Side-chain replacements in a minibinder against an immunity protein 30 domain

A tyrosine on one of the target's helices is the most distinctive residue of this binding site, offering both an aromatic ring to lie against and a hydroxyl for hydrogen bonding. The target is an immunity protein 30 domain-containing protein from Rhodanobacteraceae, and the sequence shown may be one domain of it. The binder is a helical miniprotein of 72 residues.

Target sequence: MGESGDLVNSWDRVKVVEKVTAAADELGASNPQQQRQLIFGCVNAPEREVYFGLMSFFYDSSLQENHYERQKLAATILLSVAPSSPLSLDASVYASAQHWNLSVSELPSYWCKIFGREEVVAFLSELIDSCSEAKLKQSVETMLFWAQRHE

Starting binder sequence: SKEKERELKKIIKKMRKIIKGYPDKAKKILDKFDKGEATNTQLFDVFQENLSIKDLREFFPYFHEYRDVLHA

Predicted structure:
Amino acid sequence: MGESGDLVNSWDRVKVVEKVTAAADELGASNPQQQRQLIFGCVNAPEREVYFGLMSFFYDSSLQENHYERQKLAATILLSVAPSSPLSLDASVYASAQHWNLSVSELPSYWCKIFGREEVVAFLSELIDSCSEAKLKQSVETMLFWAQRHE
Amino acid sequence: SKEKERELKKIIKKMRKIIKGYPDKAKKILDKFDKGEATNTQLFDVFQENLSIKDLREFFPYFHEYRDVLHA
Repeated sequence: MGESGDLVNSWDRVKVVEKVTAAADELGASNPQQQRQLIFGCVNAPEREVYFGLMSFFYDSSLQENHYERQKLAATILLSVAPSSPLSLDASVYASAQHWNLSVSELPSYWCKIFGREEVVAFLSELIDSCSEAKLKQSVETMLFWAQRHE
Repeated sequence: SKEKERELKKIIKKMRKIIKGYPDKAKKILDKFDKGEATNTQLFDVFQENLSIKDLREFFPYFHEYRDVLHA
């Protein structure tokens, strides 16, 4: 039913943002039933739309209200669905560094899953050496902290 | 449960140790959080602005433990 039209009826990135925002703001990041429903919706959506929808919580300044719950939920879904990354690790780190909540370990864990833990650790270690901007450095140091503890 | 509540209070006590030398703002927000009167975002807004990165890193495991116990 609807096989040939699934992509037309599936979530685009705007819908992903809308659904995650509503769930995080109403129930927070830890409601298992909401997590399962969002994961199901994302699994049935194009990977590129899922990636950009979820990642917008980390680099869109307009989405930073309630940022702990929204980012935690978005990164939890991101880690579970594990869409391929259309952006390089480099671009992803720079895009997220300003707004990323330092406690949301699921984002570095997602990168470890997609790019490999050793590659993430090596990249972040090298970036710290060249990084002078205080906020970027704080974010990158903490991303490295989480990546080194990723199993 | 009483065991859950006791365990949460132990974790909060550890968090209070971390912020002992910081301005009253950090203590006040943690007290509100303990009472259920502050959101995770409100807590992190204050902590990320005021705590050193080393103390934040010590805080994160206790916070994750707190959430695990709360939602168990």

Every structure and binding effect described here is computed rather than measured.

The tyrosine is target Y68. In the starting model, N40, T41 and F44 from the binder's third helix gather around it, along with F63 and R67 from the fourth. Binder F60 lies against a second patch, formed by target L102, S103, T142 and W146. Each round makes one replacement in the incumbent, the best design so far, and is judged against it.

1. F44->L is strongly favored by the calculation. In the binder's third helix, leucine rests against target Y68 and S103 just as phenylalanine does. Nearby, binder Q48 gains a hydrogen bond to target N101 and, through its backbone, another to target Q138. The smaller hydrophobic side chain may let the helix settle into a better position. The L44 variant becomes the incumbent.

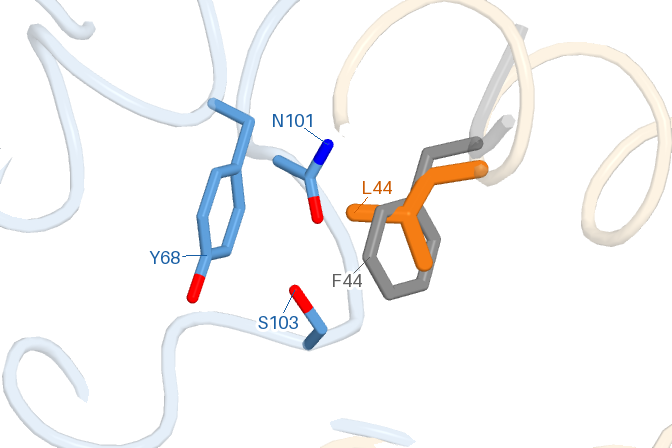
Binder F44->L beside target Y68, N101 and S103, with the old side chain in gray, the new one in orange and target residues in blue. The close-ups each come from a single predicted structure, whose polar contacts are dashed; the text follows the consensus of the predictions, so the two can differ.

2. With H71->E, predicted affinity is essentially unchanged. Histidine, near the end of the binder's fourth helix, touches the target's loop residue S30. Glutamate keeps that contact and adds a hydrogen bond to the serine. Such a bond may bring little net gain when both partners could bond to water instead. The incumbent keeps H71.

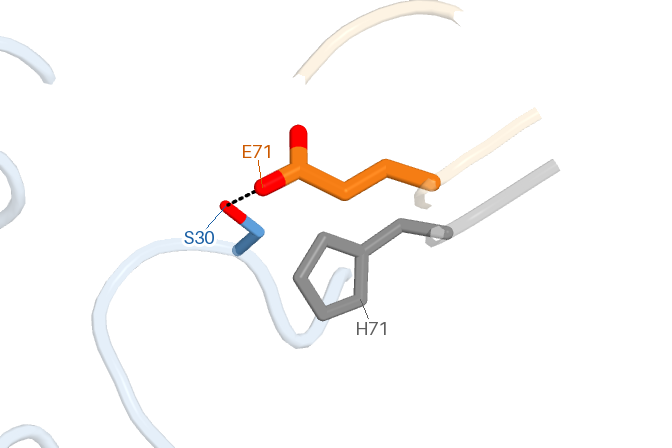
Binder H71->E with target S30.

3. Predicted affinity falls with F60->Y. Either ring reaches from the fourth helix to target L102, S103 and W146, but with tyrosine the backbone of binder Q48 loses its hydrogen bond to target Q138. The added hydroxyl finds no bonding partner on the target and may nudge the binder out of place on this largely nonpolar patch. F60 stays.

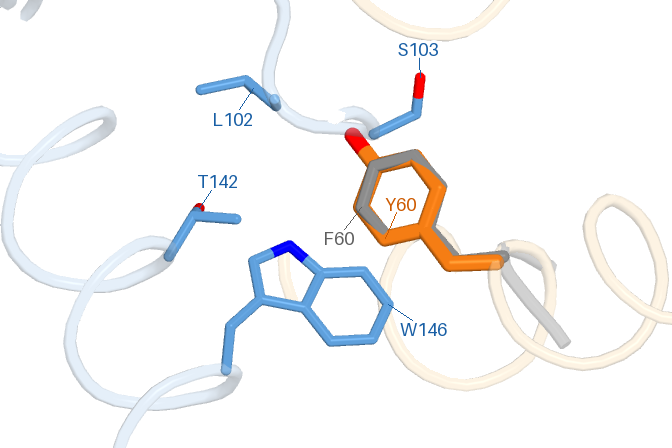
Binder F60->Y among target L102, S103, T142 and W146.

4. T41->N, in the third helix, is expected to hurt. Threonine lies against target H67 and hydrogen-bonds to the backbone of Y68. Asparagine touches target N66 and Y68, bonding to N66 and to the backbones of H67 and Y68. However, the packing against H67 goes, as does the bond from binder Q48 to target Q138. The added polar contacts apparently cannot make up for the altered fit, and T41 is retained.

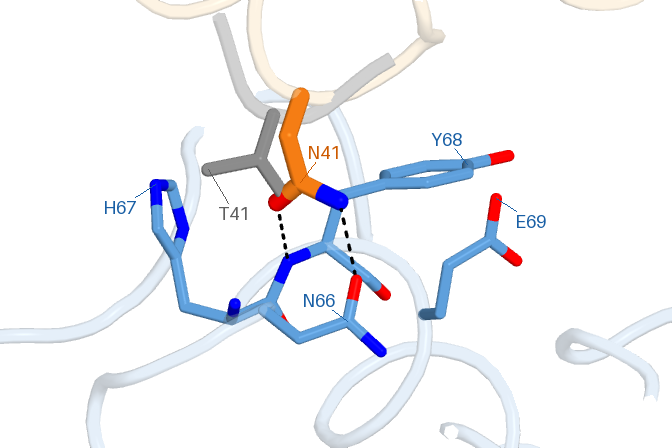
Binder T41->N alongside target N66, H67, Y68 and E69.

5. T41->S makes the design far less likely to bind, by the model. Serine preserves both the contact with target H67 and the bond to the Y68 backbone, so the contacts do not explain the loss. Taken with round 4, the result suggests that threonine's branched shape matters, perhaps because its methyl group fills space and holds the hydroxyl in position. The incumbent is unchanged.

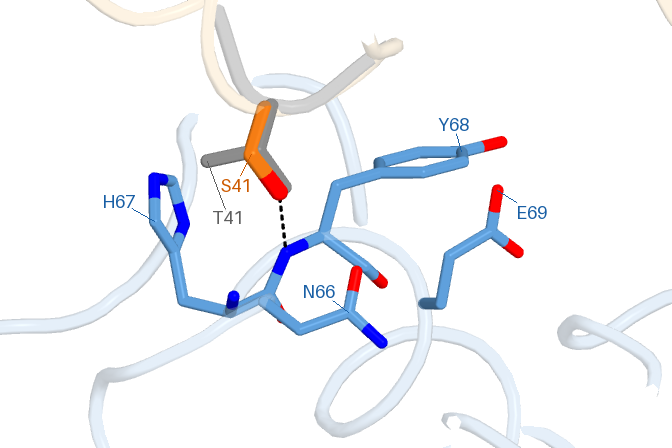
Binder T41->S with target N66, H67, Y68 and E69.

6. The calculation strongly disfavors F63->V. Phenylalanine extends from the fourth helix to target Y68, whereas the valine variant cannot be placed reliably, leaving its contacts unknown. Valine is shorter, lacks a ring and is less suited to a helix, so losing support for Y68 is one plausible cause. F63 remains.

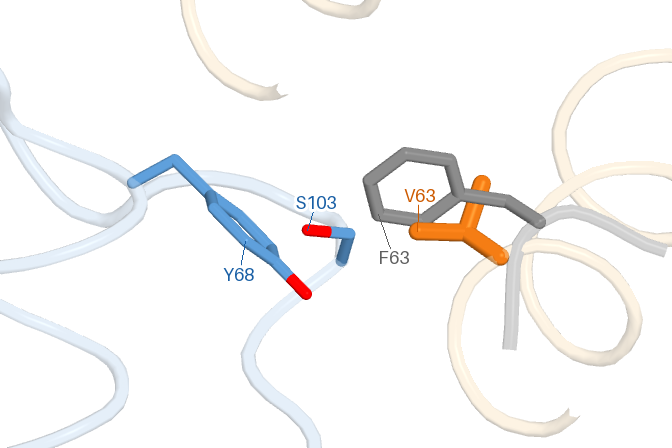
Binder F63->V near target Y68 and S103.

7. Predicted affinity decreases sharply with N40->M. Asparagine, in the third helix, sits against target Y68 and hydrogen-bonds to target E69. Methionine still meets the tyrosine but cannot donate a hydrogen bond to the carboxylate. Binder R67 also comes close to target K72, another positive charge. Both effects may contribute, and N40 is kept.

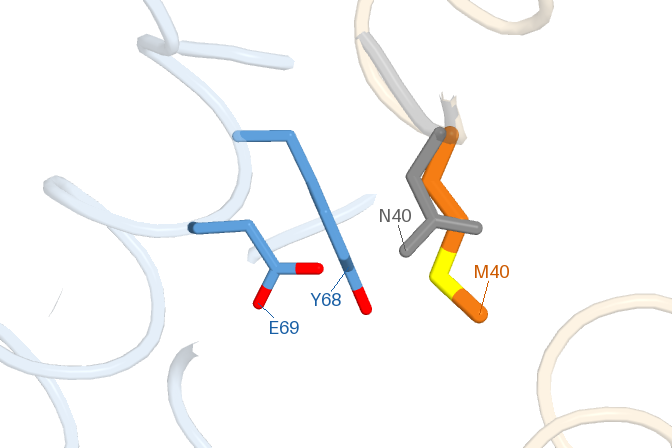
Binder N40->M next to target Y68 and E69.

8. D45->R is disfavored by the calculation. Aspartate, also in the third helix, hydrogen-bonds to target H67. Arginine bonds to that histidine too, lies against it and reaches the backbone of target Q64. These richer contacts do not account for the result, although reversing the charge or immobilizing a long, flexible side chain could carry a cost. D45 stays.

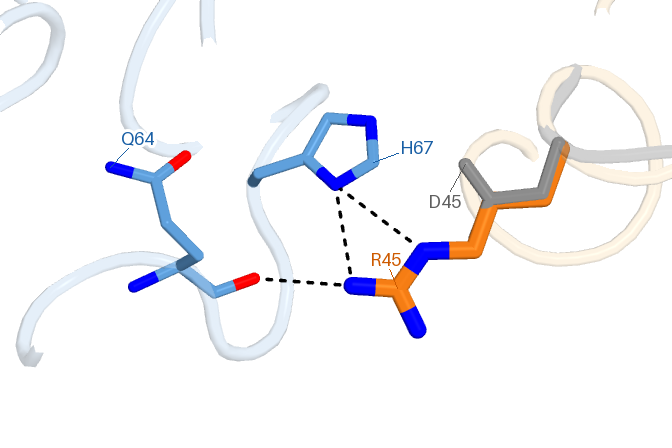
Binder D45->R with target Q64 and H67.

9. N40->Y is expected to hurt a great deal. Like methionine in round 7, tyrosine maintains contact with target Y68 but gives up the hydrogen bond to E69. Since two quite different side chains share this loss, the position probably needs a compact donor aimed at the glutamate, though their greater bulk may also count against them. The incumbent retains N40.

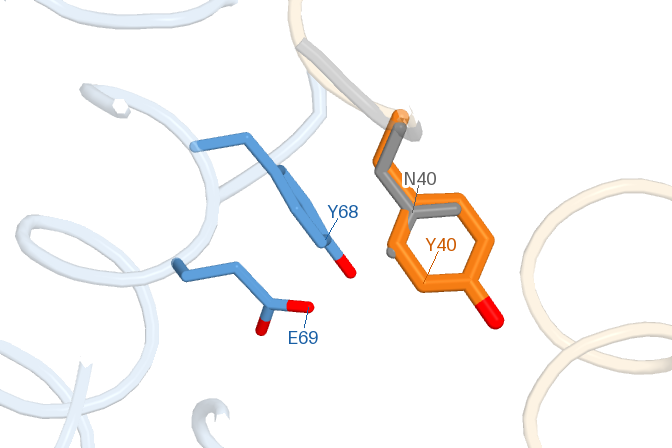
Binder N40->Y beside target Y68 and E69.

10. A26->L leaves predicted affinity about where it is. The position lies in the binder's second helix, and neither alanine nor leucine makes lasting contact with the target. Extra hydrophobic surface presumably offers little where there is no target surface to cover. The replacement is not carried forward.

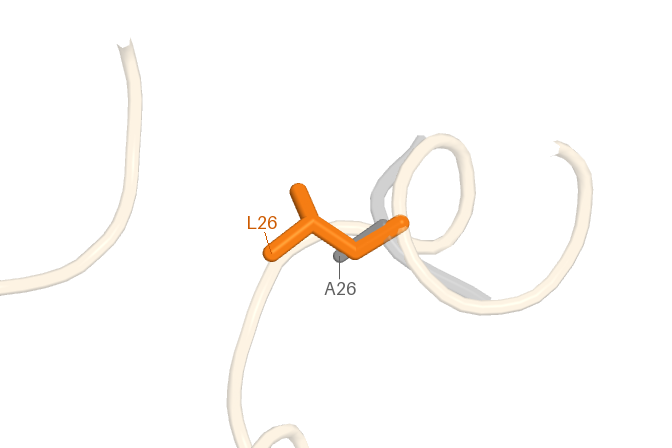
Binder A26->L, with no target residue close enough to be drawn.

11. After H64->I, the design is less likely to bind, by the model. In the incumbent, this fourth-helix histidine leans on target W146 and hydrogen-bonds to the backbone of target S103. Isoleucine keeps only the tryptophan contact. A hydrocarbon side chain cannot satisfy a polar backbone group, which probably explains the decline. H64 is kept.

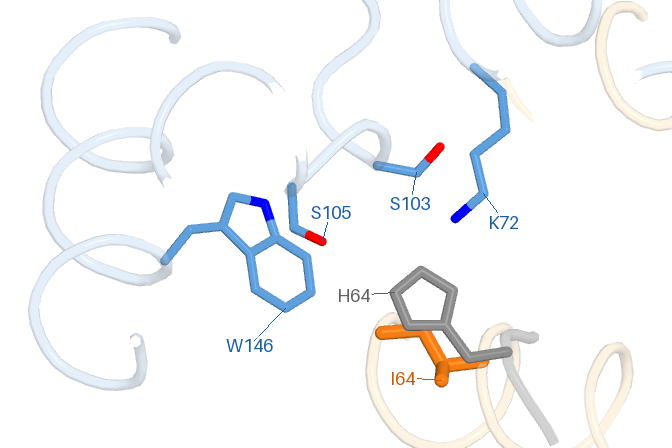
Binder H64->I amid target K72, S103, S105 and W146.

12. With H64->M, predicted affinity falls. Methionine likewise touches target W146 without bonding to the S103 backbone, and a new contact between binder F60 and target T142 does not compensate. Branched and unbranched hydrophobic residues both fall short, pointing to the value of histidine's hydrogen bond. The incumbent stands.

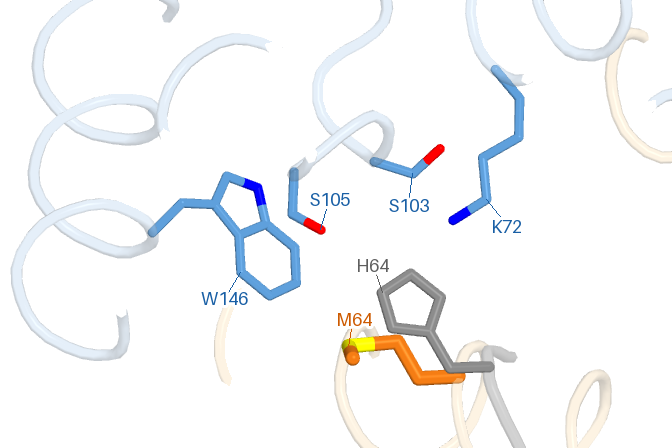
Binder H64->M with target K72, S103, S105 and W146.

13. The calculation has no clear preference for or against I53->L. Isoleucine, in the fourth helix, only grazes target E141 and T142, while leucine rests more fully against E141. Rearranging a nonpolar side chain beside a charged residue seems to add little, and I53 remains.

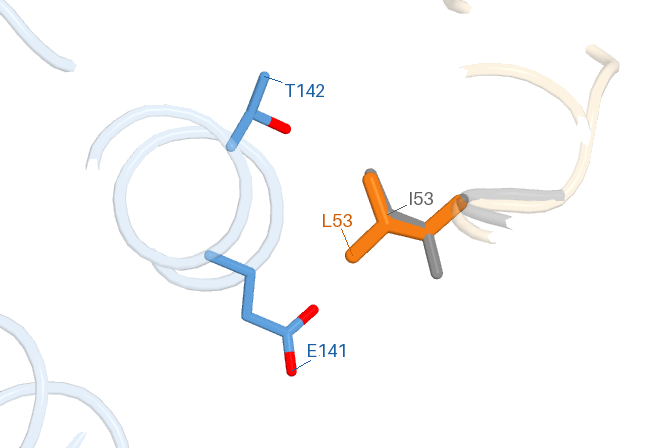
Binder I53->L near target E141 and T142.

14. Q48->F is expected neither to help nor to hurt. Glutamine, in the third helix, hydrogen-bonds to target N101, touches L102 and bonds through its own backbone to Q138. Phenylalanine lies across N101 and L102 and preserves the backbone bond. Elsewhere, binder F60 gains contact with target T142 while binder L44 loses it with target S103. The exchanges appear to cancel, so Q48 stays.

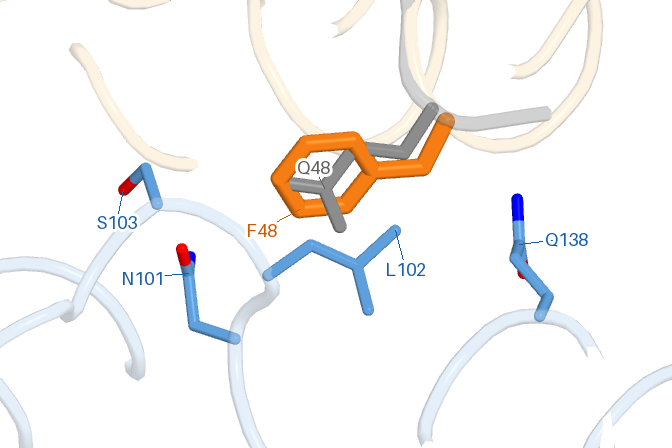
Binder Q48->F among target N101, L102, S103 and Q138.

15. Predicted affinity falls steeply with Q48->M. Methionine touches target N101 and L102, but both the side-chain bond to N101 and the backbone bond to Q138 disappear. Because phenylalanine gives up the N101 bond with no net penalty, the likelier cause is loss of the Q138 bond, or of the helix placement that permits it. The replacement is set aside.

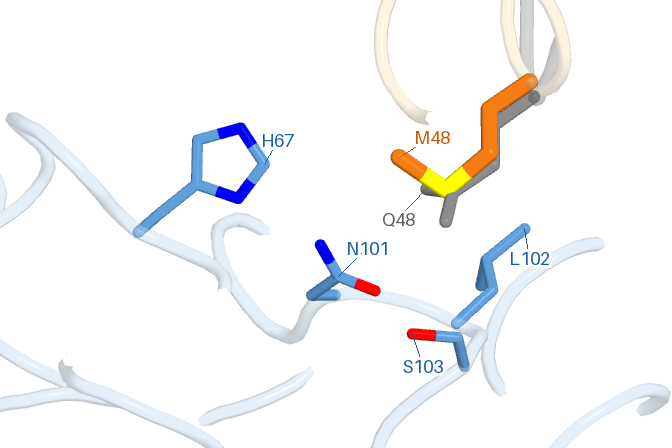
Binder Q48->M with target H67, N101, L102 and S103.

16. Predicted affinity rises with P61->L. Proline has no persistent contact with the target, whereas leucine reaches from the fourth helix to target F145, W146 and R149. Aromatic rings and the aliphatic stem of an arginine are suitable partners for a nonpolar side chain. Removing proline may also steady the helix. L61 joins L44 in the new incumbent.

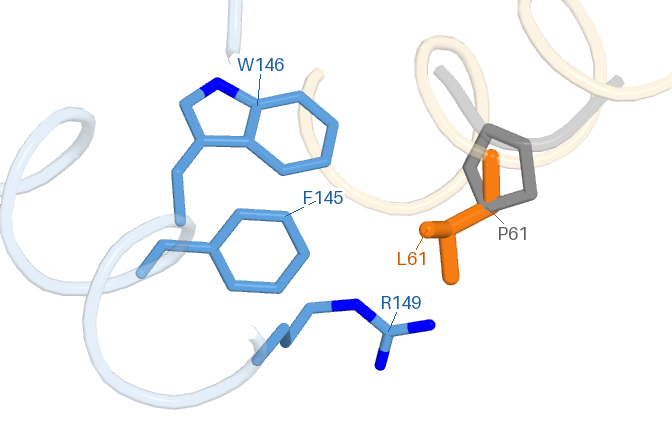
Binder P61->L beside target F145, W146 and R149.

17. The calculation disfavors D45->G. The aspartate's hydrogen bond to target H67 is lost, and glycine makes no stable contact in its place. Glycine also tends to loosen helices. Together with round 8, this suggests that a short, acidic side chain suits the position facing H67, and D45 is retained.

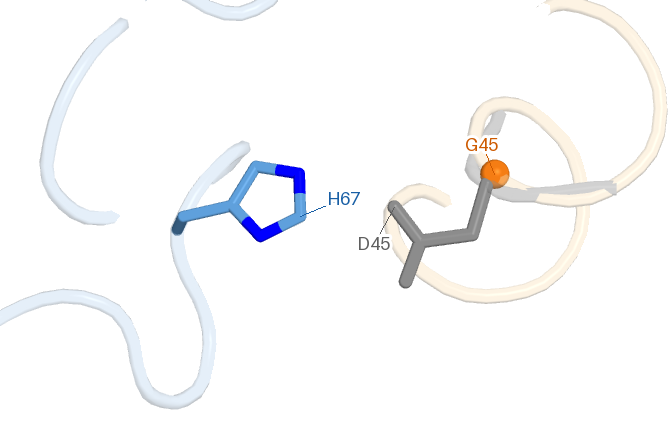
Binder D45->G next to target H67.

18. R57->H is expected to help. Arginine, in the fourth helix, lies against target F145. Histidine keeps that contact while also touching and hydrogen-bonding to target T142. In addition, binder I53 now meets target E141, and binder F60 meets T142. The compact polar ring may allow the two helices to fit together more closely. H57 is carried forward.

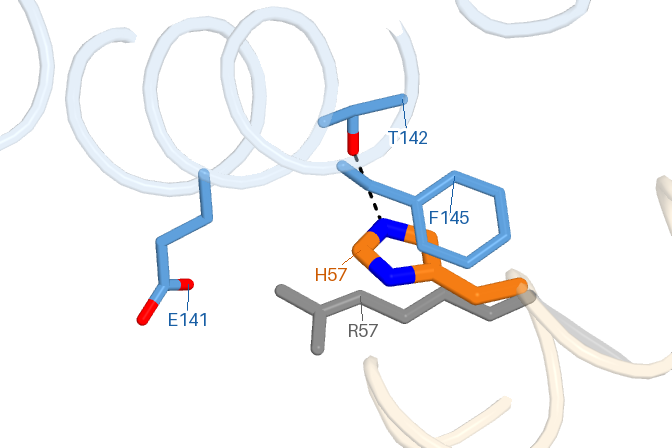
Binder R57->H with target E141, T142 and F145.

The best design overall combines F44->L, P61->L and R57->H. The calculation favors it strongly over the start and models its interface with confidence.

Final binder sequence: SKEKERELKKIIKKMRKIIKGYPDKAKKILDKFDKGEATNTQLLDVFQENLSIKDLHEFFLYFHEYRDVLHA

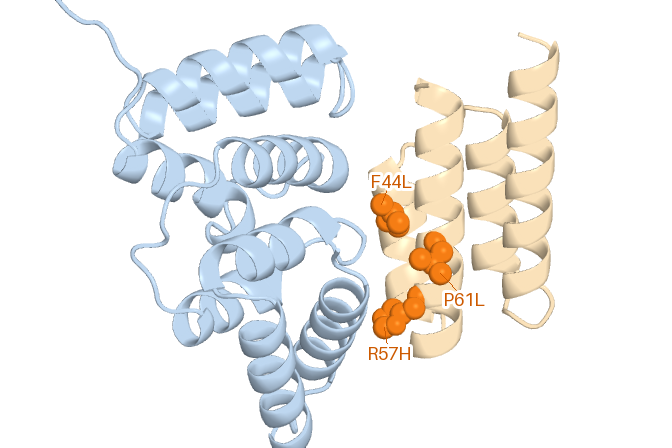
The whole final complex, with the target in pale blue, the binder in pale orange and the side chains that differ from the start as orange spheres.

The predictions favor a binder that uses its third and fourth helices to cover two neighboring parts of the target. Around target H67, Y68 and E69, they call for a compact hydrogen-bond donor at binder N40, a branched hydroxyl-bearing residue at T41, leucine in preference to phenylalanine at 44, a short acid at D45 and a large ring at F63. Across target L102, S103, T142, F145 and W146, they favor an unsubstituted ring at binder F60, a nonpolar side chain at L61, and histidines at 57 and 64, each pairing a hydrogen bond with contact against an aromatic residue. Binder position 48 accepts glutamine or phenylalanine, both of which preserve its backbone bond to target Q138.

The predictions argue against trading the hydrogen bonds of binder N40 and H64 for bulk or hydrophobicity, trimming T41, D45 or F63, adding a hydroxyl to F60, and placing methionine at 48. They are indifferent to the replacements tried at 26, 53 and 71. Asparagine at 41 and arginine at 45 are disfavored despite their added hydrogen bonds, so on this target a side chain's modelled fit appears to matter more than how many partners it reaches.